# Mutating a nanobody against a DUF427 domain-containing protein

The target is a DUF427 domain-containing protein from Rhodospirillales.

Target sequence: MHGVMVMGPGPGYEKYPEHTVHLERDDRRIQVNFQGVTIADTRNAIMLHEAGYDPVAYIPRGDVRTELLSETSRETHCPFKGYASYWSIEVGDKTAENAAWAYPRSYEEVTELADCIAFDKRFVEVVVVSEH

Starting nanobody, numbered sequentially rather than by an antibody scheme: QVQLVETGGGSVQAGDSLTLSCAASERLSPLLDVGWYRQVPGKEREPVAALDSFSDRTNYADSVEGRFTISRDNAKNTMYLRMSSLKPEDTAVYYCAAIRTHNPGYKLDYWGQGTQVTVSS

A model of the two together, with the target as the first chain:
């Protein structure tokens, strides 16, 4: 795991104290598929529930096929979560640019996400695997 | 479901001022940046002005810097574009937008229907 830095409280809450971010452990089996290939498979996702957005599955890095990911130079900032780093997904000749991200520099409210990767549903399919 | 409705467009003479308004049907998330875009037929929409929801910093296209001012009134769920010293090249359909910029992975954009601004010489 690349260096994880906890940056203290998110500054966004000073301006928007009513904003909510809630993390929920999810023990369902979740798979992420790209171009017919499963690139992540976990029973230990952290579901991020953020006001104004649909839930996002954050998948522990150990459950992601990181050999299929190539880190890019893209960085974005969220005043509630921290600084996002990005990867492209590469399977065969297919590439989804900047379609995965993580918050290795996270604010203290979401430090549980620091070792997790999330995926852009516009490029991948995130499925809950039925086991019964 | 948020709806954005623009008003204030019309036909004016070069040198005139106009203020465009964009009313939202409900309170917008504070994480959505607000902006104005314009489009001339046959061309892509281009950004005109933007207001960052966290920092309150404004950004303007070079062609309108110093002449246009974006603002918003969160209590009224309304965004504004004050346009002064209008030129014929400002003629376009103007769209307001509320666009997610602080969360990767989702595209959640709200766009108005557009309002025509026509500037005659």
């Amino acid at each position: 795991m690349h260096g994880v830095m906890v940056m203290g409280p998110g500054p966004g809450y000073e301006k928007y104290p009513e904003h909510t971010v809630h993390l929920e452990r999810d023990d369902r089996r979740i798979q992420v598929n790209f171009q017919g290939v499963t690139i992540a498979d976990t029973r230990n996702a952290i579901m991020l529930h953020e006001a104004g957005y649909d839930p996002v599955a954050y998948i522990p890095r150990g459950d992601v096929r990181t050999e299929l990911l190539s880190e890019t130079s893209r960085e974005t900032h969220c005043p509630f979560k921290g600084y996002a780093s990005y990867w492209s997904i590469e399977v065969g000749d297919k590439t989804a640019e900047n379609a995965a991200w993580a918050y290795p520099r996270s604010y203290e409210e979401v430090t549980e996400l620091a070792d997790c990767i999330a995926f852009d549903k516009r490029f991948v399919e995130v499925v809950v695997v039925s086991e019964h | 479901q948020v709806q954005l409705v623009e008003t204030g467009g019309g036909s004016v003479q070069a040198g005139d001022s106009l203020t465009l308004s964009c009313a939202a049907s409900e309170r917008l998330s504070p994480l959505l940046d607000v902006g104005w875009y314009r489009q001339v037929p046959g061309k892509e929409r281009e950004p005109v002005a933007a207001l960052d929801s966290f920092s309150d910093r404004t950004n303007y296209a070079d062609s309108v810097e110093g002449r246009f001012t974006i603002s918003r009134d969160n209590a009224k769920n309304t965004m504004y574009l004050r346009m002064s010293s209008l030129k014929p090249e400002d003629t376009a359909v103007y769209y307001c937008a509320a666009i997610r910029t602080h969360n990767p992975g989702y595209k959640l954009d709200y766009w108005g229907q557009g309002t025509q601004v026509t500037v005659s010489s």

All structures and outcomes here are computed, not measured, and real binding may differ.

## Ser53His/Phe54Arg

The first variant changes two neighbors in CDR2. Ser53 makes backbone hydrogen bonds with target Lys15 and Tyr16, while Phe54 lies against target Pro11, Gly12 and Pro79 and has its own backbone hydrogen bond to Lys15.

The variant ranks lower than the starting design, which remains the baseline. The model cannot place it reliably. Arginine plausibly suits a proline-rich surface beside a lysine poorly, but the histidine could also be responsible.

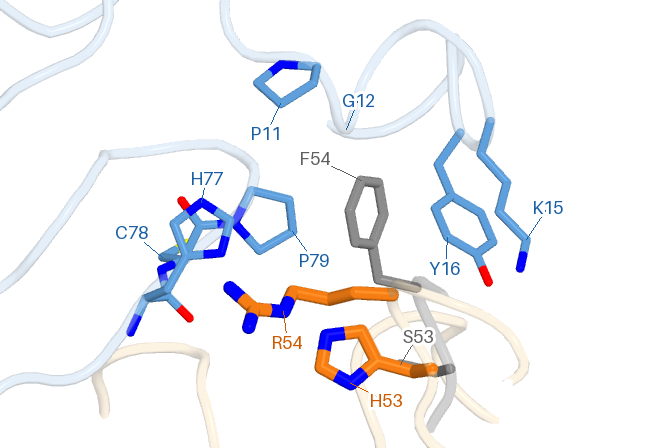
Ser53His/Phe54Arg laid onto the earlier pose near target Pro11, Lys15, Tyr16 and Pro79, with old side chains in gray, new ones in orange and target residues in blue. In every panel, a dashed line is a polar contact in that particular model; the text follows the consensus of the predictions, so the two can differ.

## Leu108Tyr

Leu108, in CDR3, only grazes target Gly52. With tyrosine here, predicted affinity is essentially unchanged, and the baseline stays. The ring finds no consistent partner on the target, so this position seems peripheral enough to accept extra bulk without profiting from it.

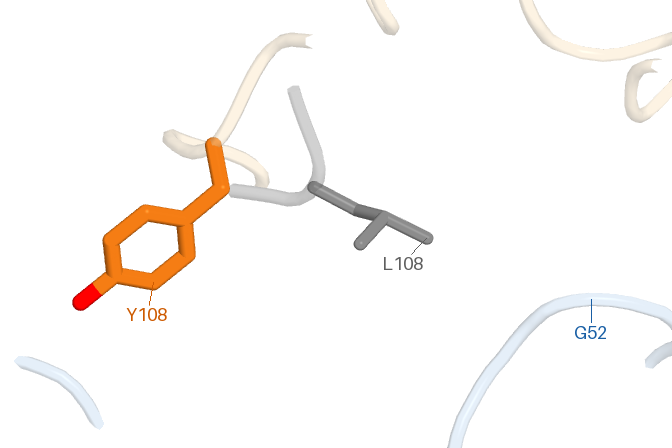
Leu108Tyr beside target Gly52.

## Phe54Val

This mutation alters Phe54 alone, the ring that covers target Pro11, Gly12 and Pro79. Predicted affinity decreases, and the binding mode becomes uncertain. Valine is still hydrophobic, so greasiness alone appears insufficient. Aromatic faces stack well against prolines, and a short, branched side chain probably cannot span the same patch.

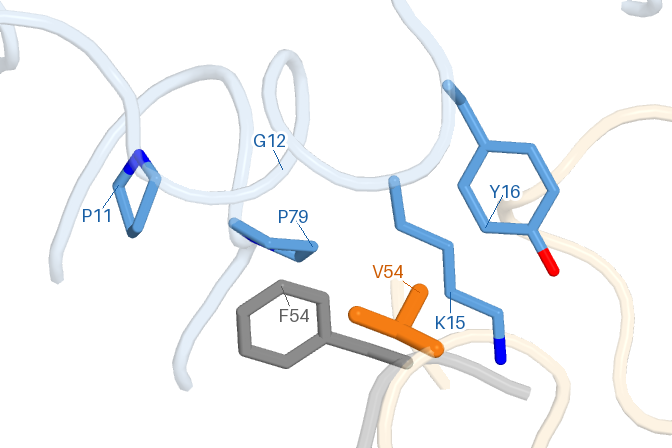
Phe54Val with target Pro11, Gly12, Lys15, Tyr16 and Pro79.

## Pro30Arg

In CDR1, Pro30 rests against target Tyr16. The arginine variant is disfavored by the calculation and has no well-defined placement. Although target Glu18 offers a negative charge nearby, binder Arg27 already pairs with it. The mutation likely gives up a compact ring contact and some loop rigidity for little return.

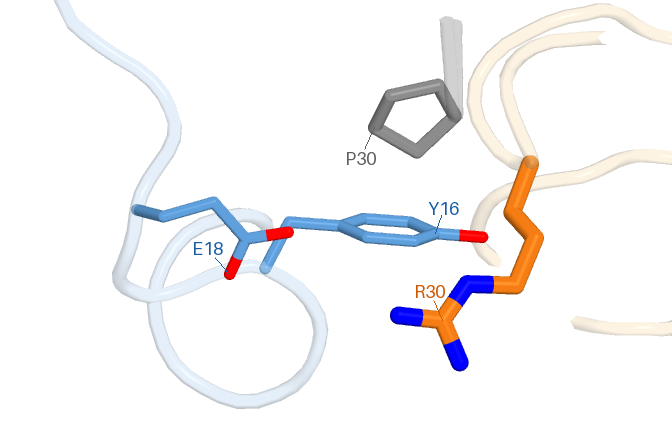
Pro30Arg near target Tyr16 and Glu18.

## Leu31Trp/Gly105Asn

Leu31 of CDR1 sits against target Tyr53 and Phe80, and Gly105 of CDR3 brushes target Trp101, Asp120 and Arg122. Enlarging both gives a variant that underperforms in silico, with no dependable pose. Tryptophan may overfill the space by the two aromatic rings, or the CDR3 turn may need glycine's flexibility. The pair does not separate these possibilities.

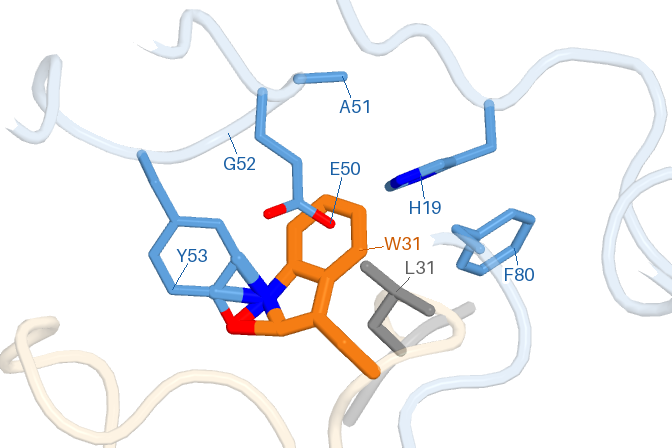
Leu31Trp among target His19, Glu50, Tyr53 and Phe80.

## Ser55Gln

Ser55, in CDR2, makes no persistent contact with the target. Predicted affinity is lower with glutamine, and the model no longer settles on a binding mode. The contacts do not explain this. Perhaps the serine helps shape the turn between binder Phe54 and Asp56, both of which engage the target.

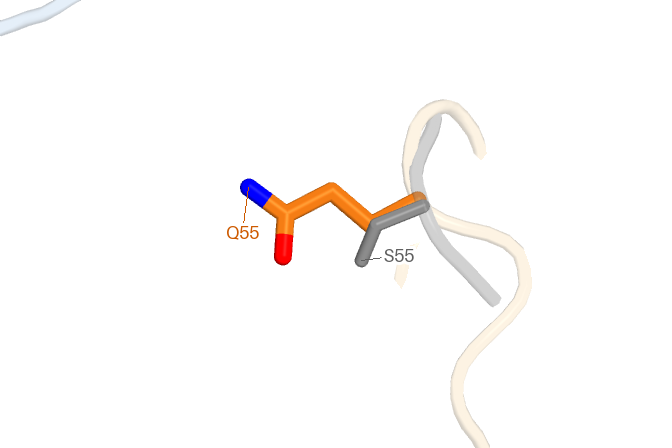
Ser55Gln, with no target residue close enough to be drawn.

## Arg100Ile

Arg100, in CDR3, makes only glancing contact with target Tyr53. The isoleucine variant ranks higher and becomes the baseline.

Ile100 now sits firmly against that tyrosine. Elsewhere, binder Asn103 loses its contact with the same ring, and binder Tyr106 leaves target Asp54. A compact hydrocarbon side chain probably covers the aromatic surface better than a long, charged one, enough to outweigh those losses.

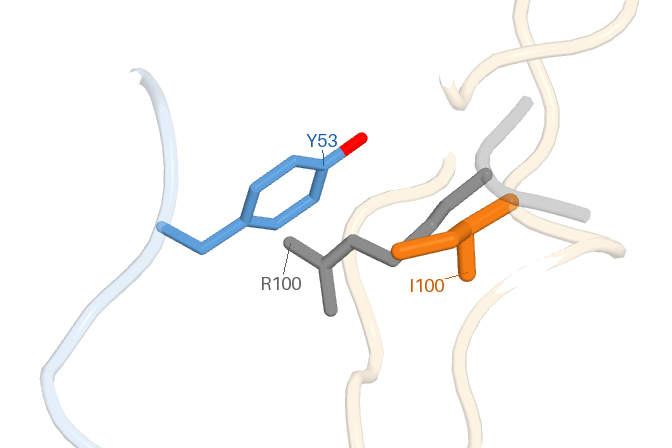
Arg100Ile at target Tyr53.

## His102Phe/Leu108Phe

Both mutations fall in CDR3. His102 hydrogen-bonds to the backbone of target His77, and Leu108 leans on target Tyr53 in this baseline.

Predicted affinity decreases sharply, and the complex cannot be modelled with confidence. Phenylalanine cannot make the histidine's hydrogen bond, and a similar ring was tolerated at 108 earlier. That casts suspicion on position 102, though neither phenylalanine is tested alone.

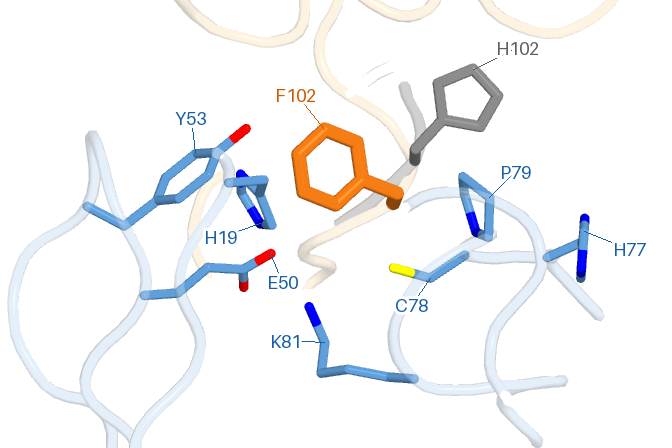
His102Phe near target His77, Cys78, Pro79 and Lys81.

## Ser55Ala/Gly105Thr

This variant removes the hydroxyl of Ser55, which has no regular target partner, and adds a branched side chain at Gly105, which skims target Trp101, Asp120 and Arg122.

It ranks far lower than the baseline and yields no trustworthy pose. Since neither original residue makes much contact, altered loop shape or crowding at 105 is a reasonable guess, but the blame cannot be assigned.

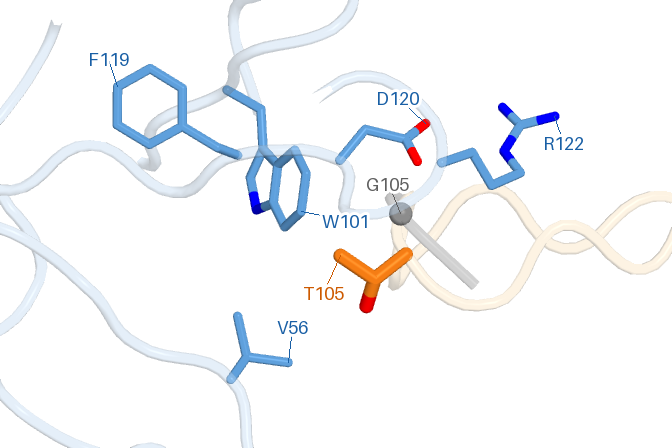
Gly105Thr near target Trp101, Asp120 and Arg122.

## His102Lys

Here His102, with its hydrogen bond to the target His77 backbone, is changed by itself. Predicted affinity increases greatly, and Lys102 joins Ile100 in the baseline.

The hydrogen bond is gone, and the lysine instead lies along target Cys78 and Pro79. So that bond is dispensable, and its loss alone is a weak explanation for the earlier phenylalanine result. A slender, flexible chain may follow this surface better than a rigid ring while leaving its charged tip in solvent. No salt bridge appears to account for the gain.

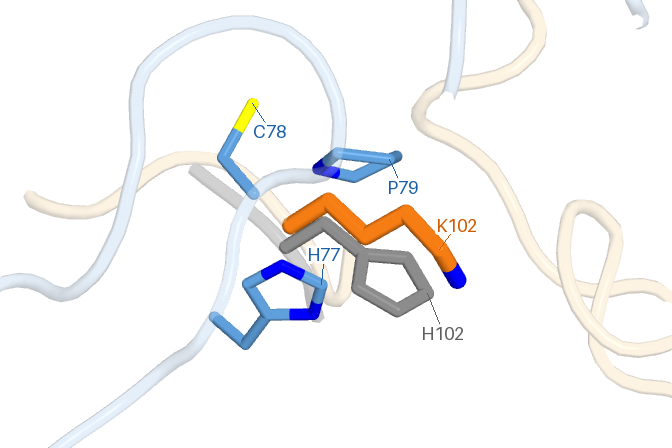
His102Lys with target His77, Cys78 and Pro79.

## Leu32Ile/Asp56Gly

Leu32, in CDR1, lightly touches target Tyr53, while Asp56, in CDR2, forms a salt bridge with target Lys15. The double mutant is strongly disfavored by the calculation.

Ile32 keeps the light touch, but Gly56 hardly reaches the lysine. Binder Phe54 gains contacts with target Lys15 and Tyr16, while binder Ser53 loses its backbone hydrogen bond to Lys15 and binder Pro30 parts from target His19. Losing the salt bridge is the likelier cause, although it is not isolated.

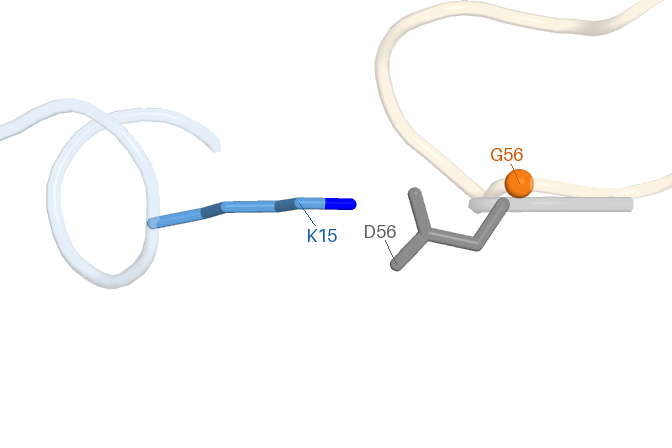
Asp56Gly opposite target Lys15.

## Ile100Phe/Gly105Asp

Ile100 lies against target Tyr53, and Gly105 sits at the fringe of target Trp101, Asp120, Lys121 and Arg122. With both replaced, the variant underperforms the baseline in silico.

Phe100 still meets Tyr53. Asp105 forms a salt bridge with target Lys81 and hydrogen bonds with target Tyr58, Trp101 and Tyr103, but it also comes close to the like-charged target Glu50. Binder Asn103 loses its hydrogen bond to that glutamate, and binder Tyr106 takes one up. Repulsion and the cost of burying a carboxylate may outweigh the new bonds, though Phe100 could contribute too.

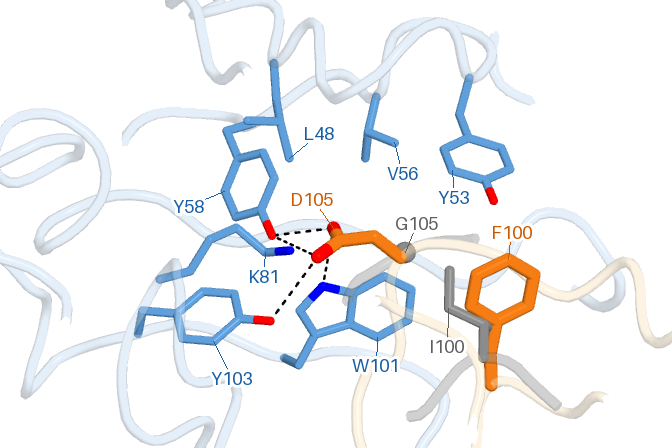
Ile100Phe/Gly105Asp near target Tyr53, Tyr58, Lys81, Trp101 and Tyr103, with the old binder laid onto the new pose.

## Leu108Tyr alongside Ile100 and Lys102

The setting of Leu108 has changed since this mutation was first tried, as it now contacts target Tyr53. The variant ranks about level with the baseline and is not kept. Tyr108 meets the same target ring, apparently trading one contact for an equivalent one.

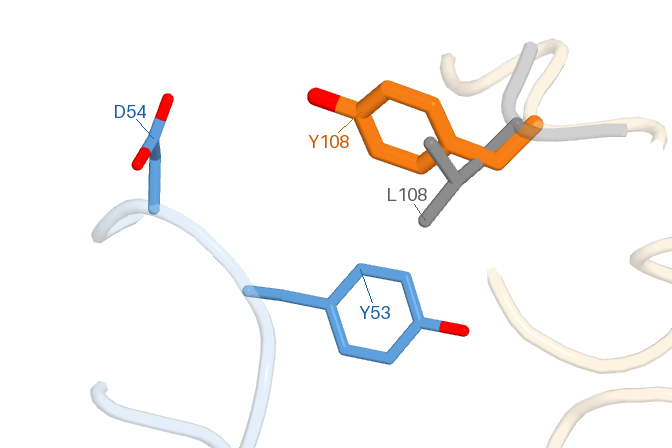
Leu108Tyr near target Tyr53 and Asp54.

## Leu32Tyr/Leu108Tyr

Now tyrosine replaces both Leu108, which rests on target Tyr53, and Leu32, which only brushes it. Predicted affinity is higher, and both mutations enter the baseline.

Neither new ring holds a lasting contact with the target. Instead, binder Asn103 and Lys107 move against target Tyr53, binder Tyr106 shifts from that residue to target Arg122, and binder Ser29 loses its hydrogen bond to Tyr53. The benefit seems indirect, perhaps through repositioning of CDR3. Because Leu108Tyr alone was neutral, the gain appears to need Leu32Tyr, either by itself or in combination.

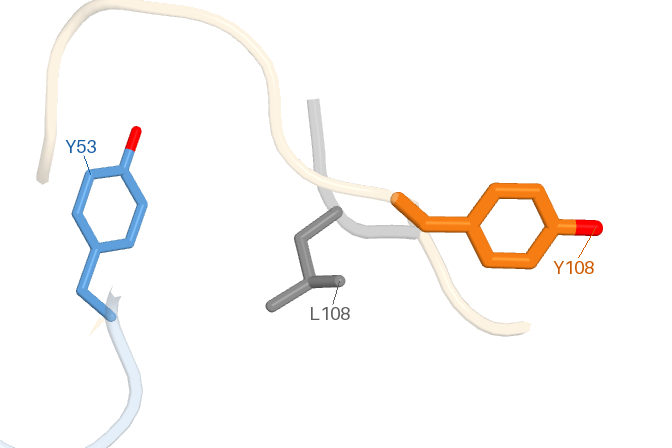
Leu108Tyr, from the double mutant, near target Tyr53.

## Leu31Ser/Asp56Leu

In this baseline, Leu31 nestles among target His19, Glu50, Tyr53 and Phe80, and Asp56 retains its salt bridge with target Lys15.

Predicted affinity is much lower for the double mutant, whose placement is unresolved. Serine would leave a largely aromatic pocket underfilled, and leucine cannot balance the lysine's charge. Either could be enough.

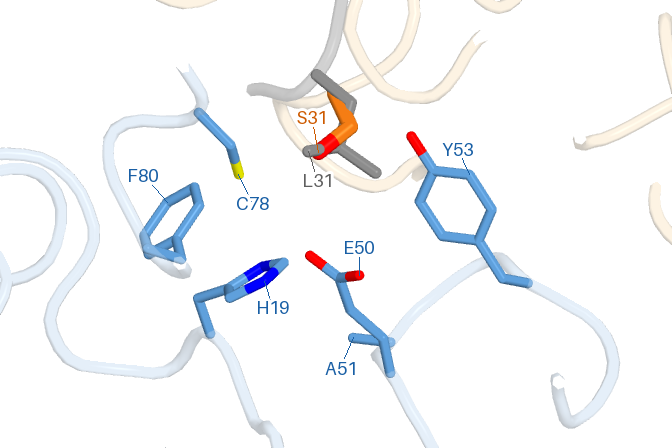
Leu31Ser among target His19, Glu50, Tyr53 and Phe80.

## Ile100Arg

This mutation restores the original arginine in place of Ile100, which lies against target Tyr53. The variant ranks far lower, and the model finds no convincing way to dock it. Together with the earlier forward mutation, this suggests that the nonpolar contact matters, and that Lys102 and the two tyrosines do not replace it.

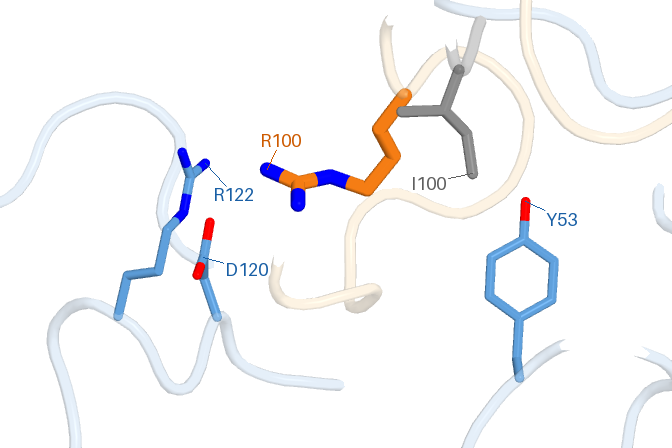
Ile100Arg near target Tyr53, Asp120 and Arg122.

## The final design

The best design carries Leu32Tyr/Arg100Ile/His102Lys/Leu108Tyr. It ranks far higher than the starting nanobody, and its interface is predicted with confidence.

Final sequence: QVQLVETGGGSVQAGDSLTLSCAASERLSPLYDVGWYRQVPGKEREPVAALDSFSDRTNYADSVEGRFTISRDNAKNTMYLRMSSLKPEDTAVYYCAAIITKNPGYKYDYWGQGTQVTVSS

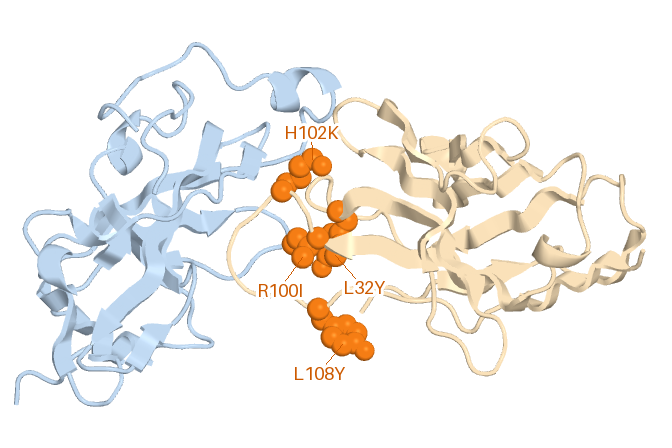
The final complex, with the target in pale blue, the binder in pale orange and the side chains that differ from the start as orange spheres.

## What this target wants from a binder

The predictions favor nonpolar contact around target Tyr53, supplied by binder Leu31 and Ile100 and supported by Asn103 and Lys107. At binder position 102, they prefer a flexible lysine lying along target Pro79. Nearby, binder Asn103 hydrogen-bonds to target Glu50 and Lys81, and binder Pro104 fits against target Tyr86, Trp101 and Tyr103, although neither was mutated. Tyrosines at binder positions 32 and 108 are favored as a pair, apparently indirectly.

Toward the target's N-terminus, the calculation favors keeping the aromatic Phe54 over target Pro11, Gly12 and Pro79, and the compact Pro30 against target Tyr16. Binder Ser53 contributes backbone hydrogen bonds, and two salt bridges persist, from binder Asp56 to target Lys15 and from binder Arg27 to target Glu18.

The clearest changes to avoid in the binder are arginine at 30 or 100, valine at 54 and glutamine at 55. Every variant that replaces Leu31, Asp56 or Gly105 also ranks lower, though always with a second mutation present. The results at Ser55 and Gly105 suggest that small loop residues can matter to predicted binding even when they make little contact with the target.